Our target was the sporulation protein YqfC from Lachnospiraceae, or possibly one domain of it: MKRKLGDFSGKLGDSLQIPKDLSYKEAVLTLTGSRELYIENYKCIRQYQDTCIILLSKRNKIQIEGKNLLILYYTDVEMKISGNINKILFL

We started from this 91-residue minibinder: ERRLYRFYFDGFSSPEDRRIAVLISQVLPSENGEEIFEKYVEAKGYSAEELKERVKGLFEKFFPDPEERREAIRKFERVVKRLEKKEKENQ

Co-folded model of the target and the binder:
């Protein structure tokens, strides 16, 4: 789960103005049933509603639709989402 | 090693408080964060007063750097100002 490559710690990135990796890796999505989604290598959040989360990735928007969607935690390259996940669309 | 950020879970008791914490801490500072945040607020139907109360203390919590905090507050205040304008127009 934890990675060193492209990982400046939040502390290092905050103080040294080191840019994020200039070439983004592909997004990796790991579902645990329909209740939990772990995402690596997202770029940013484009929309966050309790029924819809839209992320940008290297190649796509990733649209997650459901109910009671909640970002449980995140770093600058990964996040975990809980809720009732009904659809994942790559746009 | 990369550190997982869980700041928004300490002291947050409800899913909505956690969503607001993520919106303030990660979304609002991002490039399109002001727009994303405003769309969330409009979809939930917050009044300007409700929104100010819900975010009380969060900028100090999530933005220890004063310049980052001021910029995040400026973005938030623009959203509040537009919300207040709409409230007057809908009276």
């Amino acid at each position: 789960m934890k990675r060193k490559l492209g990982d400046f710690s939040g502390k290092l990135g905050d103080s040294l103005q080191i840019p994020k990796d200039l070439s983004y890796k592909e997004a990796v999505l790991t579902l645990t049933g329909s209740r939990e989604l772990y995402i690596e290598n997202y770029k940013c959040i484009r929309q966050y509603q309790d029924t819809c989360i839209i992320l940008l990735s290297k190649r796509n928007k990733i649209q997650i639709e459901g109910k009671n969607l909640l970002i449980l935690y995140y770093t600058d390259v990964e996040m975990k989402i809980s809720g009732n996940i009904n659809k994942i669309l790559f746009l | 090693e990369r550190r997982l950020y869980r700041f928004y879970f300490d002291g947050f008791s409800s899913p909505e408080d956690r969503r607001i914490a993520v919106l303030i801490s990660q979304v609002l500072p991002s490039e399109n964060g002001e727009e994303i945040f405003e769309k969330y607020v409009e979809a939930k139907g917050y009044s300007a007063e409700e929104l100010k109360e819900r975010v009380k203390g969060l900028f100090e919590k999530f933005f220890p750097d004063p310049e980052e905090r001021r910029e995040a507050i400026r973005k938030f205040e623009r959203v509040v100002k537009r919300l207040e304008k709409k409230e007057k127009e809908n009276q």

The site on the target took in two strand segments, K43 to Q49 and L70 to T75, their neighbouring loops, and residues near the N terminus. Everything said here about structure and binding came from computed predictions, and none of it was measured.

Each design mutated the best binder so far, which I'll call the parent sequence. The starting binder could not be placed on the target with confidence.

The first design, L4M, Y8S and F9M, yielded a binder predicted to grip the target about as firmly as the parent sequence. Two aromatic rings disappeared in and beside the binder's strand, but its placement stayed uncertain, and the mutations were not kept.

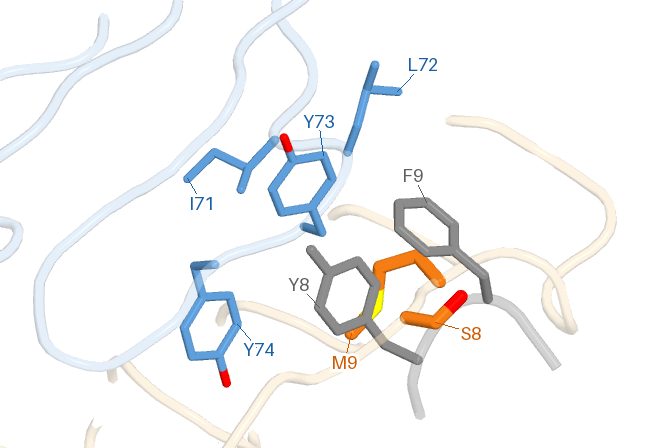
F9M and Y8S with target I71, L72, Y73 and Y74, showing old side chains in gray, new ones in orange and target residues in blue. These views use one predicted model apiece and draw its polar contacts as dashes; the text follows the consensus of the predictions, so the two can differ.

With R3A, N32S and A43G, the parent sequence remained the better predicted binder. Two loop side chains shrank, and the second helix received a glycine, which may have loosened it.

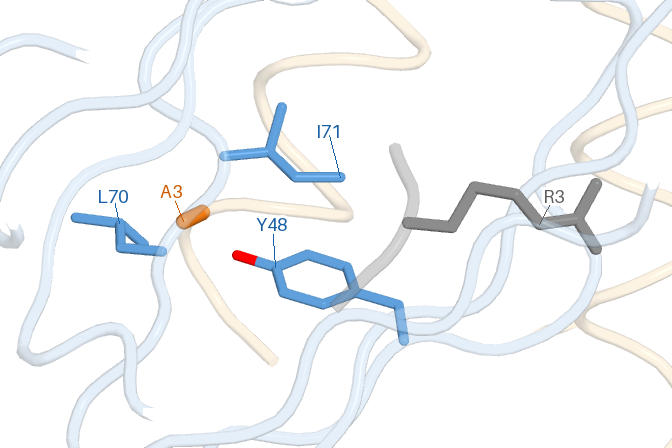
R3A with target Y48, L70 and I71, the old binder overlaid on the new pose.

When Q26I and S30E were made, modelled recognition of the target deteriorated. The first helix gained a hydrophobic side chain and the following loop an acid, but there were no reliable contacts to explain the loss.

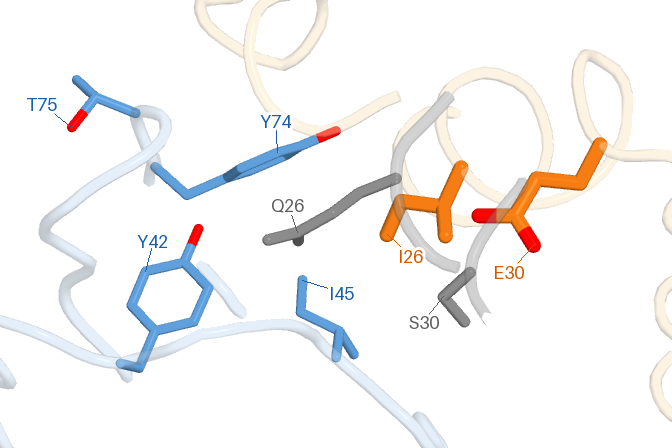
Q26I and S30E with target Y42, I45, Y74 and T75.

Y5F, Q26I and K88R were predicted to reduce affinity relative to the parent sequence. Here the same isoleucine came with the loss of a loop hydroxyl and a conservative swap in the last helix, and the binding mode remained unresolved.

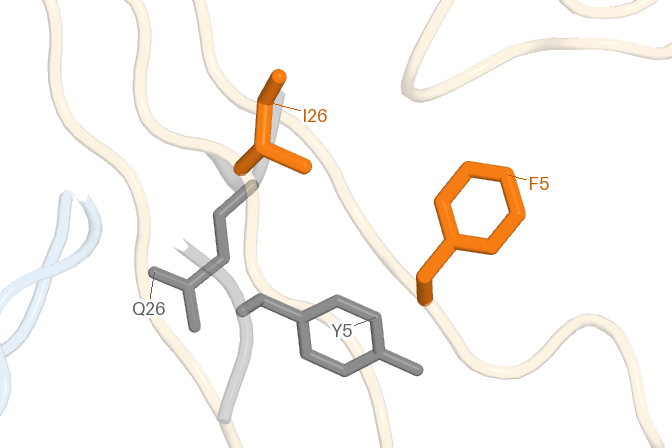
Q26I and Y5F, the old binder overlaid on the new pose.

R2D, R19M and L23W gave a binder expected to grip less firmly. They reversed a charge near the N terminus and made the first helix more hydrophobic, without settling it on the target.

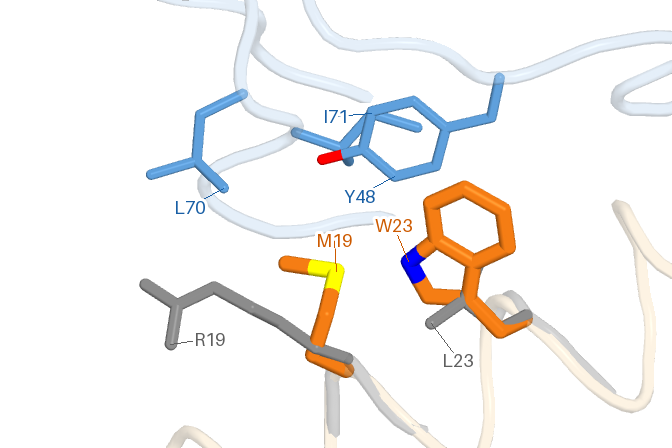
R19M and L23W in overlay, with target Y48, L70 and I71.

Against L4I, R6V, V22S and A43T, the parent sequence was again computed to bind better. Serine and threonine suit helices rather poorly, a possible cost at positions 22 and 43, though no dependable interface emerged to interpret.

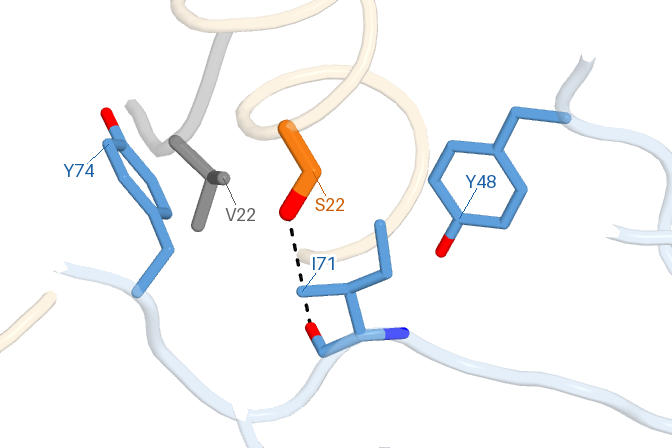
V22S with target Y48, I71 and Y74.

After R3D and Y8F, predicted recognition continued essentially unaltered. Reversing a loop charge and removing a strand hydroxyl left the placement uncertain, and neither mutation was kept.

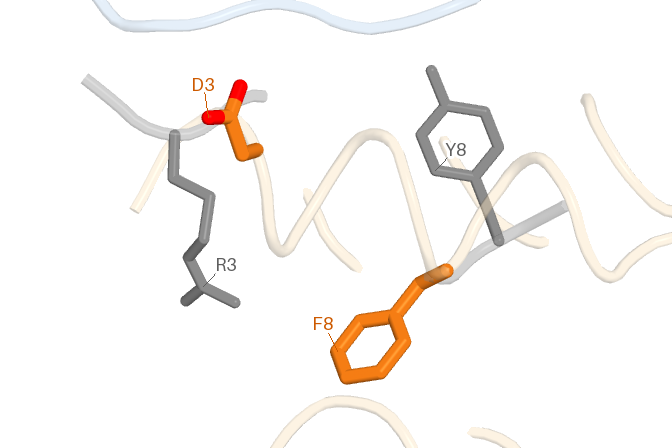
Y8F and R3D, the old binder overlaid on the new pose.

R6K, Y8D, L23E and K39I were predicted to lower affinity. Acids replaced a strand aromatic and a helical leucine, with no trustworthy contacts to show why the design suffered. The parent sequence was still the starting one.

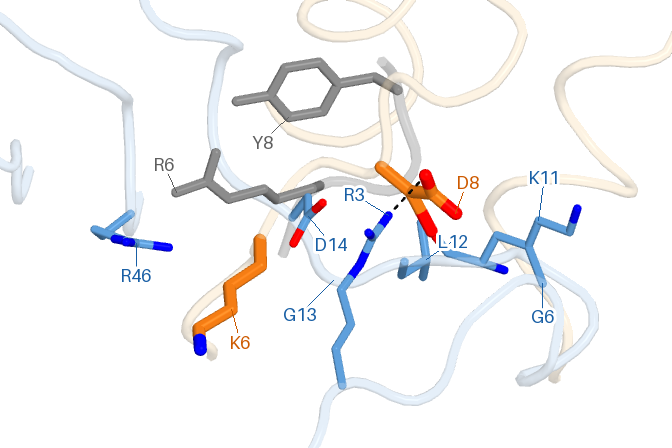
Y8D and R6K in overlay, with target residues including R3, K11, D14 and R46.

Q26I, P29T and A43S yielded a binder predicted to grip far more firmly, and it became the parent sequence. Now there was an interface to read. In the first helix, I26 nestled against target I45 and Y48, while its backbone hydrogen-bonded to target Y74. T29 also hydrogen-bonded to that tyrosine, and S43, in the second helix, to target Q49.

Isoleucine suits such a hydrophobic patch, but remember that Q26I had already appeared in two losing designs. It probably needed its new company, perhaps because replacing proline freed the end of the helix while adding a hydroxyl. No single mutation could take the credit.

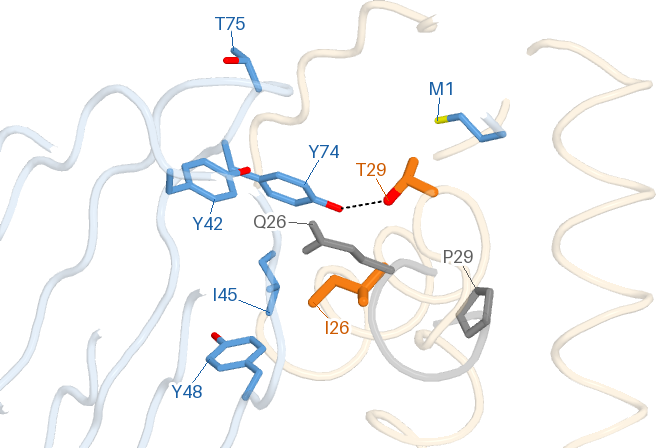
Q26I and P29T with target residues including I45, Y48 and Y74.

With L4A and K44F, the parent sequence was by far the better predicted binder. Loop position 4 only grazed target D76 either way. Binder K44, however, had formed a salt bridge with target D50, and phenylalanine could only lie against that acid. The binder shifted, and new contacts from its F9 to target I71 and its P15 to target L70 did not compensate. The lost charge pair seemed the likelier cause.

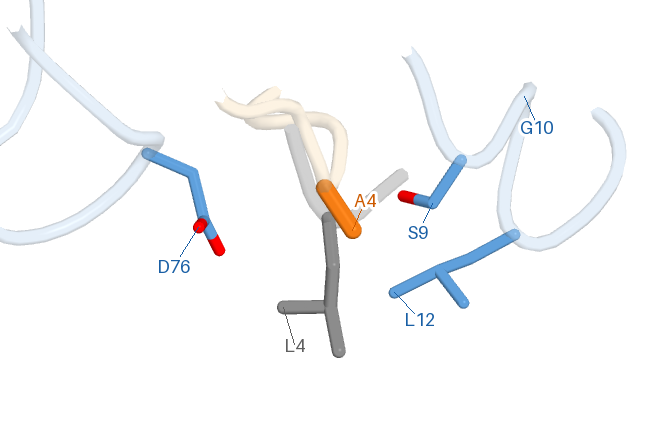
L4A in overlay, with target S9, G10, L12 and D76.

Once E1L and R18Q were made, modelled recognition improved, and both were carried forward. Position 1 had no persistent target contact before or after. In the first helix, Q18 kept arginine's packing against target L70 and added a hydrogen bond to the backbone of target I71. The shorter, neutral amide may have fitted that strand better, although the binder also moved and the mutations were not tested apart.

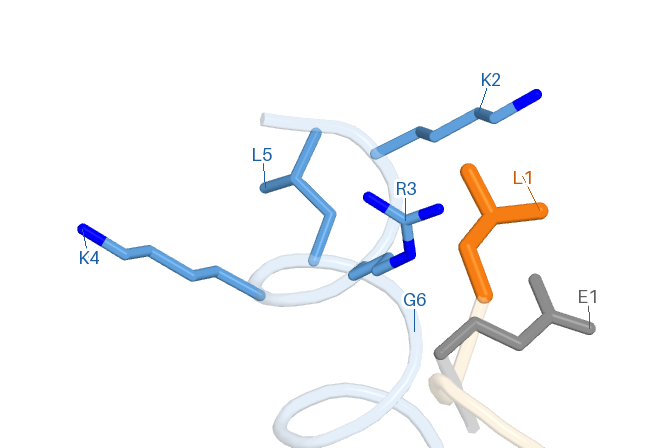
E1L with target K2, R3, K4, L5 and G6.

Y5H, S25A, S30E and F62L were predicted to enhance affinity, and all four entered the parent sequence. H5 preserved tyrosine's packing along target Y74, T75 and D76, and added hydrogen bonds to the backbone of the last two, including a main-chain pairing with D76. A25 gave up serine's side-chain hydrogen bond to target Y74 but kept the packing and the backbone bond.

Two previously unengaged positions joined in. E30 lay against target I45 and hydrogen-bonded to its backbone, while L62, in the fourth helix, met target M1 and made a backbone hydrogen bond to target R3. As the pose adjusted, binder E68 gained a salt bridge with target R3, and binder R2 lost one with target D76. The extra backbone bonds plausibly helped. S30E had earlier been part of a losing design, so any benefit probably depended on context.

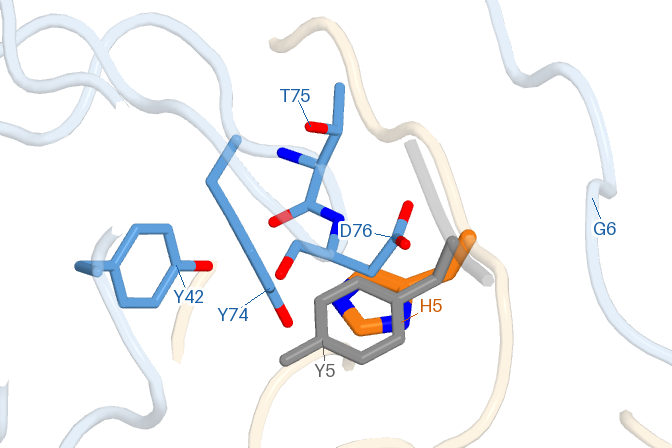
Y5H in overlay, with target G6, Y42, Y74, T75 and D76.

F7M and K61Q produced a binder expected to hold the target less firmly. In the binder's strand, F7 had rested against target R3 and Y74 and paired its backbone with that of Y74. Methionine merely brushed target L72 to Y74, and Q61 lost a faint contact with target M1. The shifted binder gained some packing through R6 and V22, but H5 lost hydrogen bonds to the target backbone. A flexible chain apparently could not stand in for the flat ring.

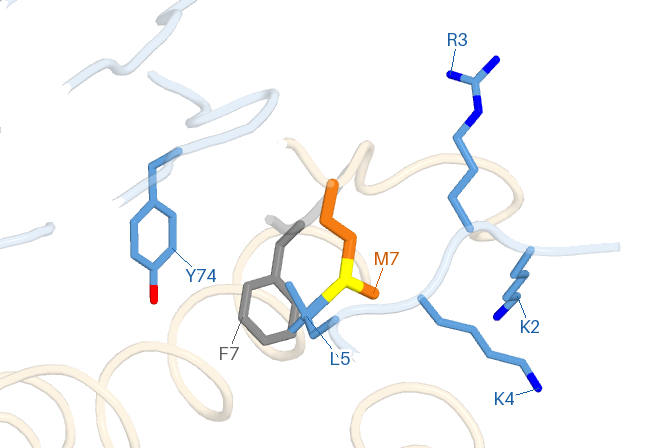
F7M with target K2, R3, K4, L5 and Y74.

Against F7I and A25F, the parent sequence remained the better modelled binder. I7 made no lasting target contact, and F25 only skimmed target Y74, where alanine had packed and made a backbone bond. The pose moved, and binder H5 again lost hydrogen bonds. The missing ring at 7, the added bulk at 25, or both could have been responsible.

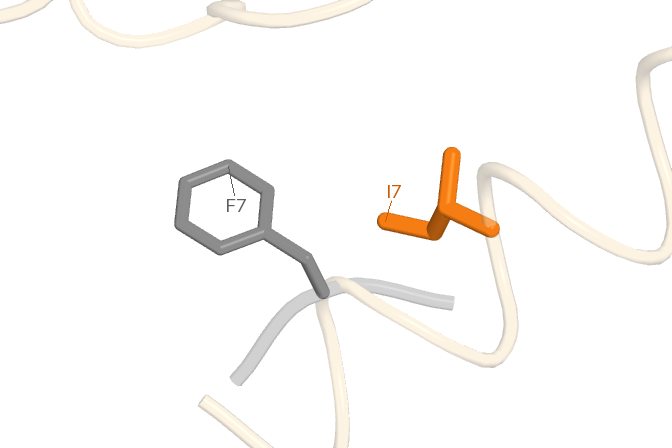
F7I, the old binder overlaid on the new pose.

When L4K, F9Y, L23N and Y40L were made, predicted recognition deteriorated sharply. Binder F9 had lain across target L72, Y73 and Y74, backbone-paired with L72, whereas tyrosine hardly reached L72. Perhaps its hydroxyl was poorly accommodated. L40 largely lost the packing that Y40 had made on target Q49, while N23 still touched target Y48 and position 4 stayed peripheral. The binder shifted and its H5 lost contacts too, so the blame could not be assigned to one mutation.

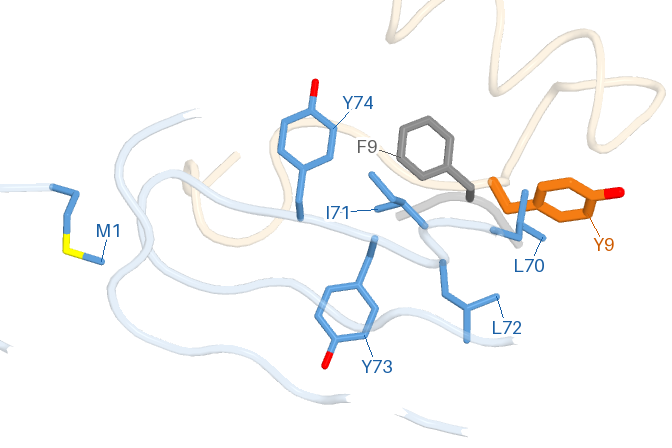
F9Y with target M1 and L70 through Y74.

L1I, F7E and K44N were predicted to reduce affinity. Binder L1, which by now rested on target Q17 and P19, gave way to an isoleucine that just grazed target D76. E7 found no steady partner, and N44 traded the salt bridge with target D50 for a hydrogen bond to target Q49. The pose shifted and binder H5 loosened, as with every replacement of F7, suggesting that this ring helped hold the adjacent loop in place.

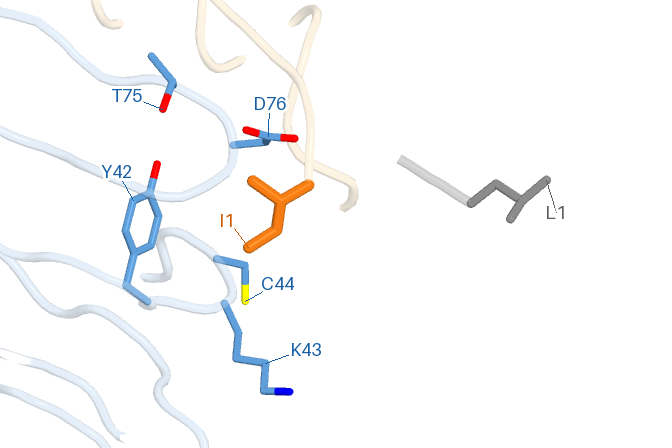
L1I in overlay, with target Y42, K43, C44, T75 and D76.

The best design overall was therefore the twelfth, carrying E1L, Y5H, R18Q, S25A, Q26I, P29T, S30E, A43S and F62L. It had a confidently modelled interface and was predicted to bind far better than the start.

Its sequence was: LRRLHRFYFDGFSSPEDQRIAVLIAIVLTEENGEEIFEKYVESKGYSAEELKERVKGLFEKLFPDPEERREAIRKFERVVKRLEKKEKENQ

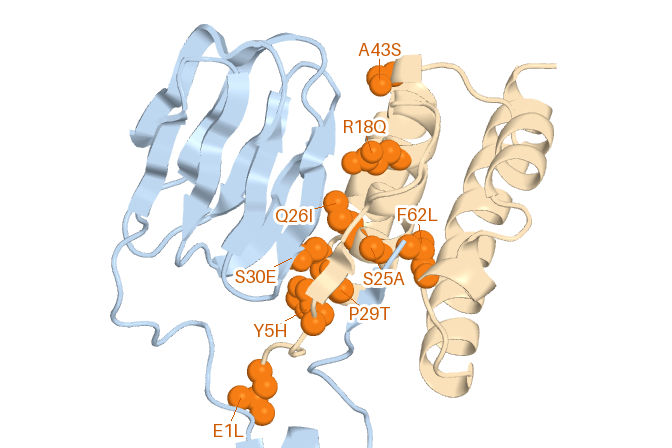
The whole final complex, with the target in pale blue, the binder in pale orange and side chains that differ from the start as orange spheres.

So what did this target want? Along target L72 to D76, the predictions favored backbone pairing supported by rings, namely binder H5, F7, Y8 and F9. In the binder's first helix, they favored hydrophobic V22, L23 and I26 around target Y48, small A25 and hydrogen-bonding T29 beside target Y74, and an amide at 18 for the backbone of target I71.

Around that core, the preferred model matched binder S43 and Y40 with target Q49, binder E30 with the backbone of target I45, and binder L62 with target M1. Salt bridges joined binder K44 to target D50 and binder E68 to target R3.

The predictions disfavored designs that replaced F7, removed the positive charge at 44, put a bulky ring at 25, or combined F9Y with changes at 23 and 40. Since every mutation came with others, these preferences are best taken as guidance about combinations.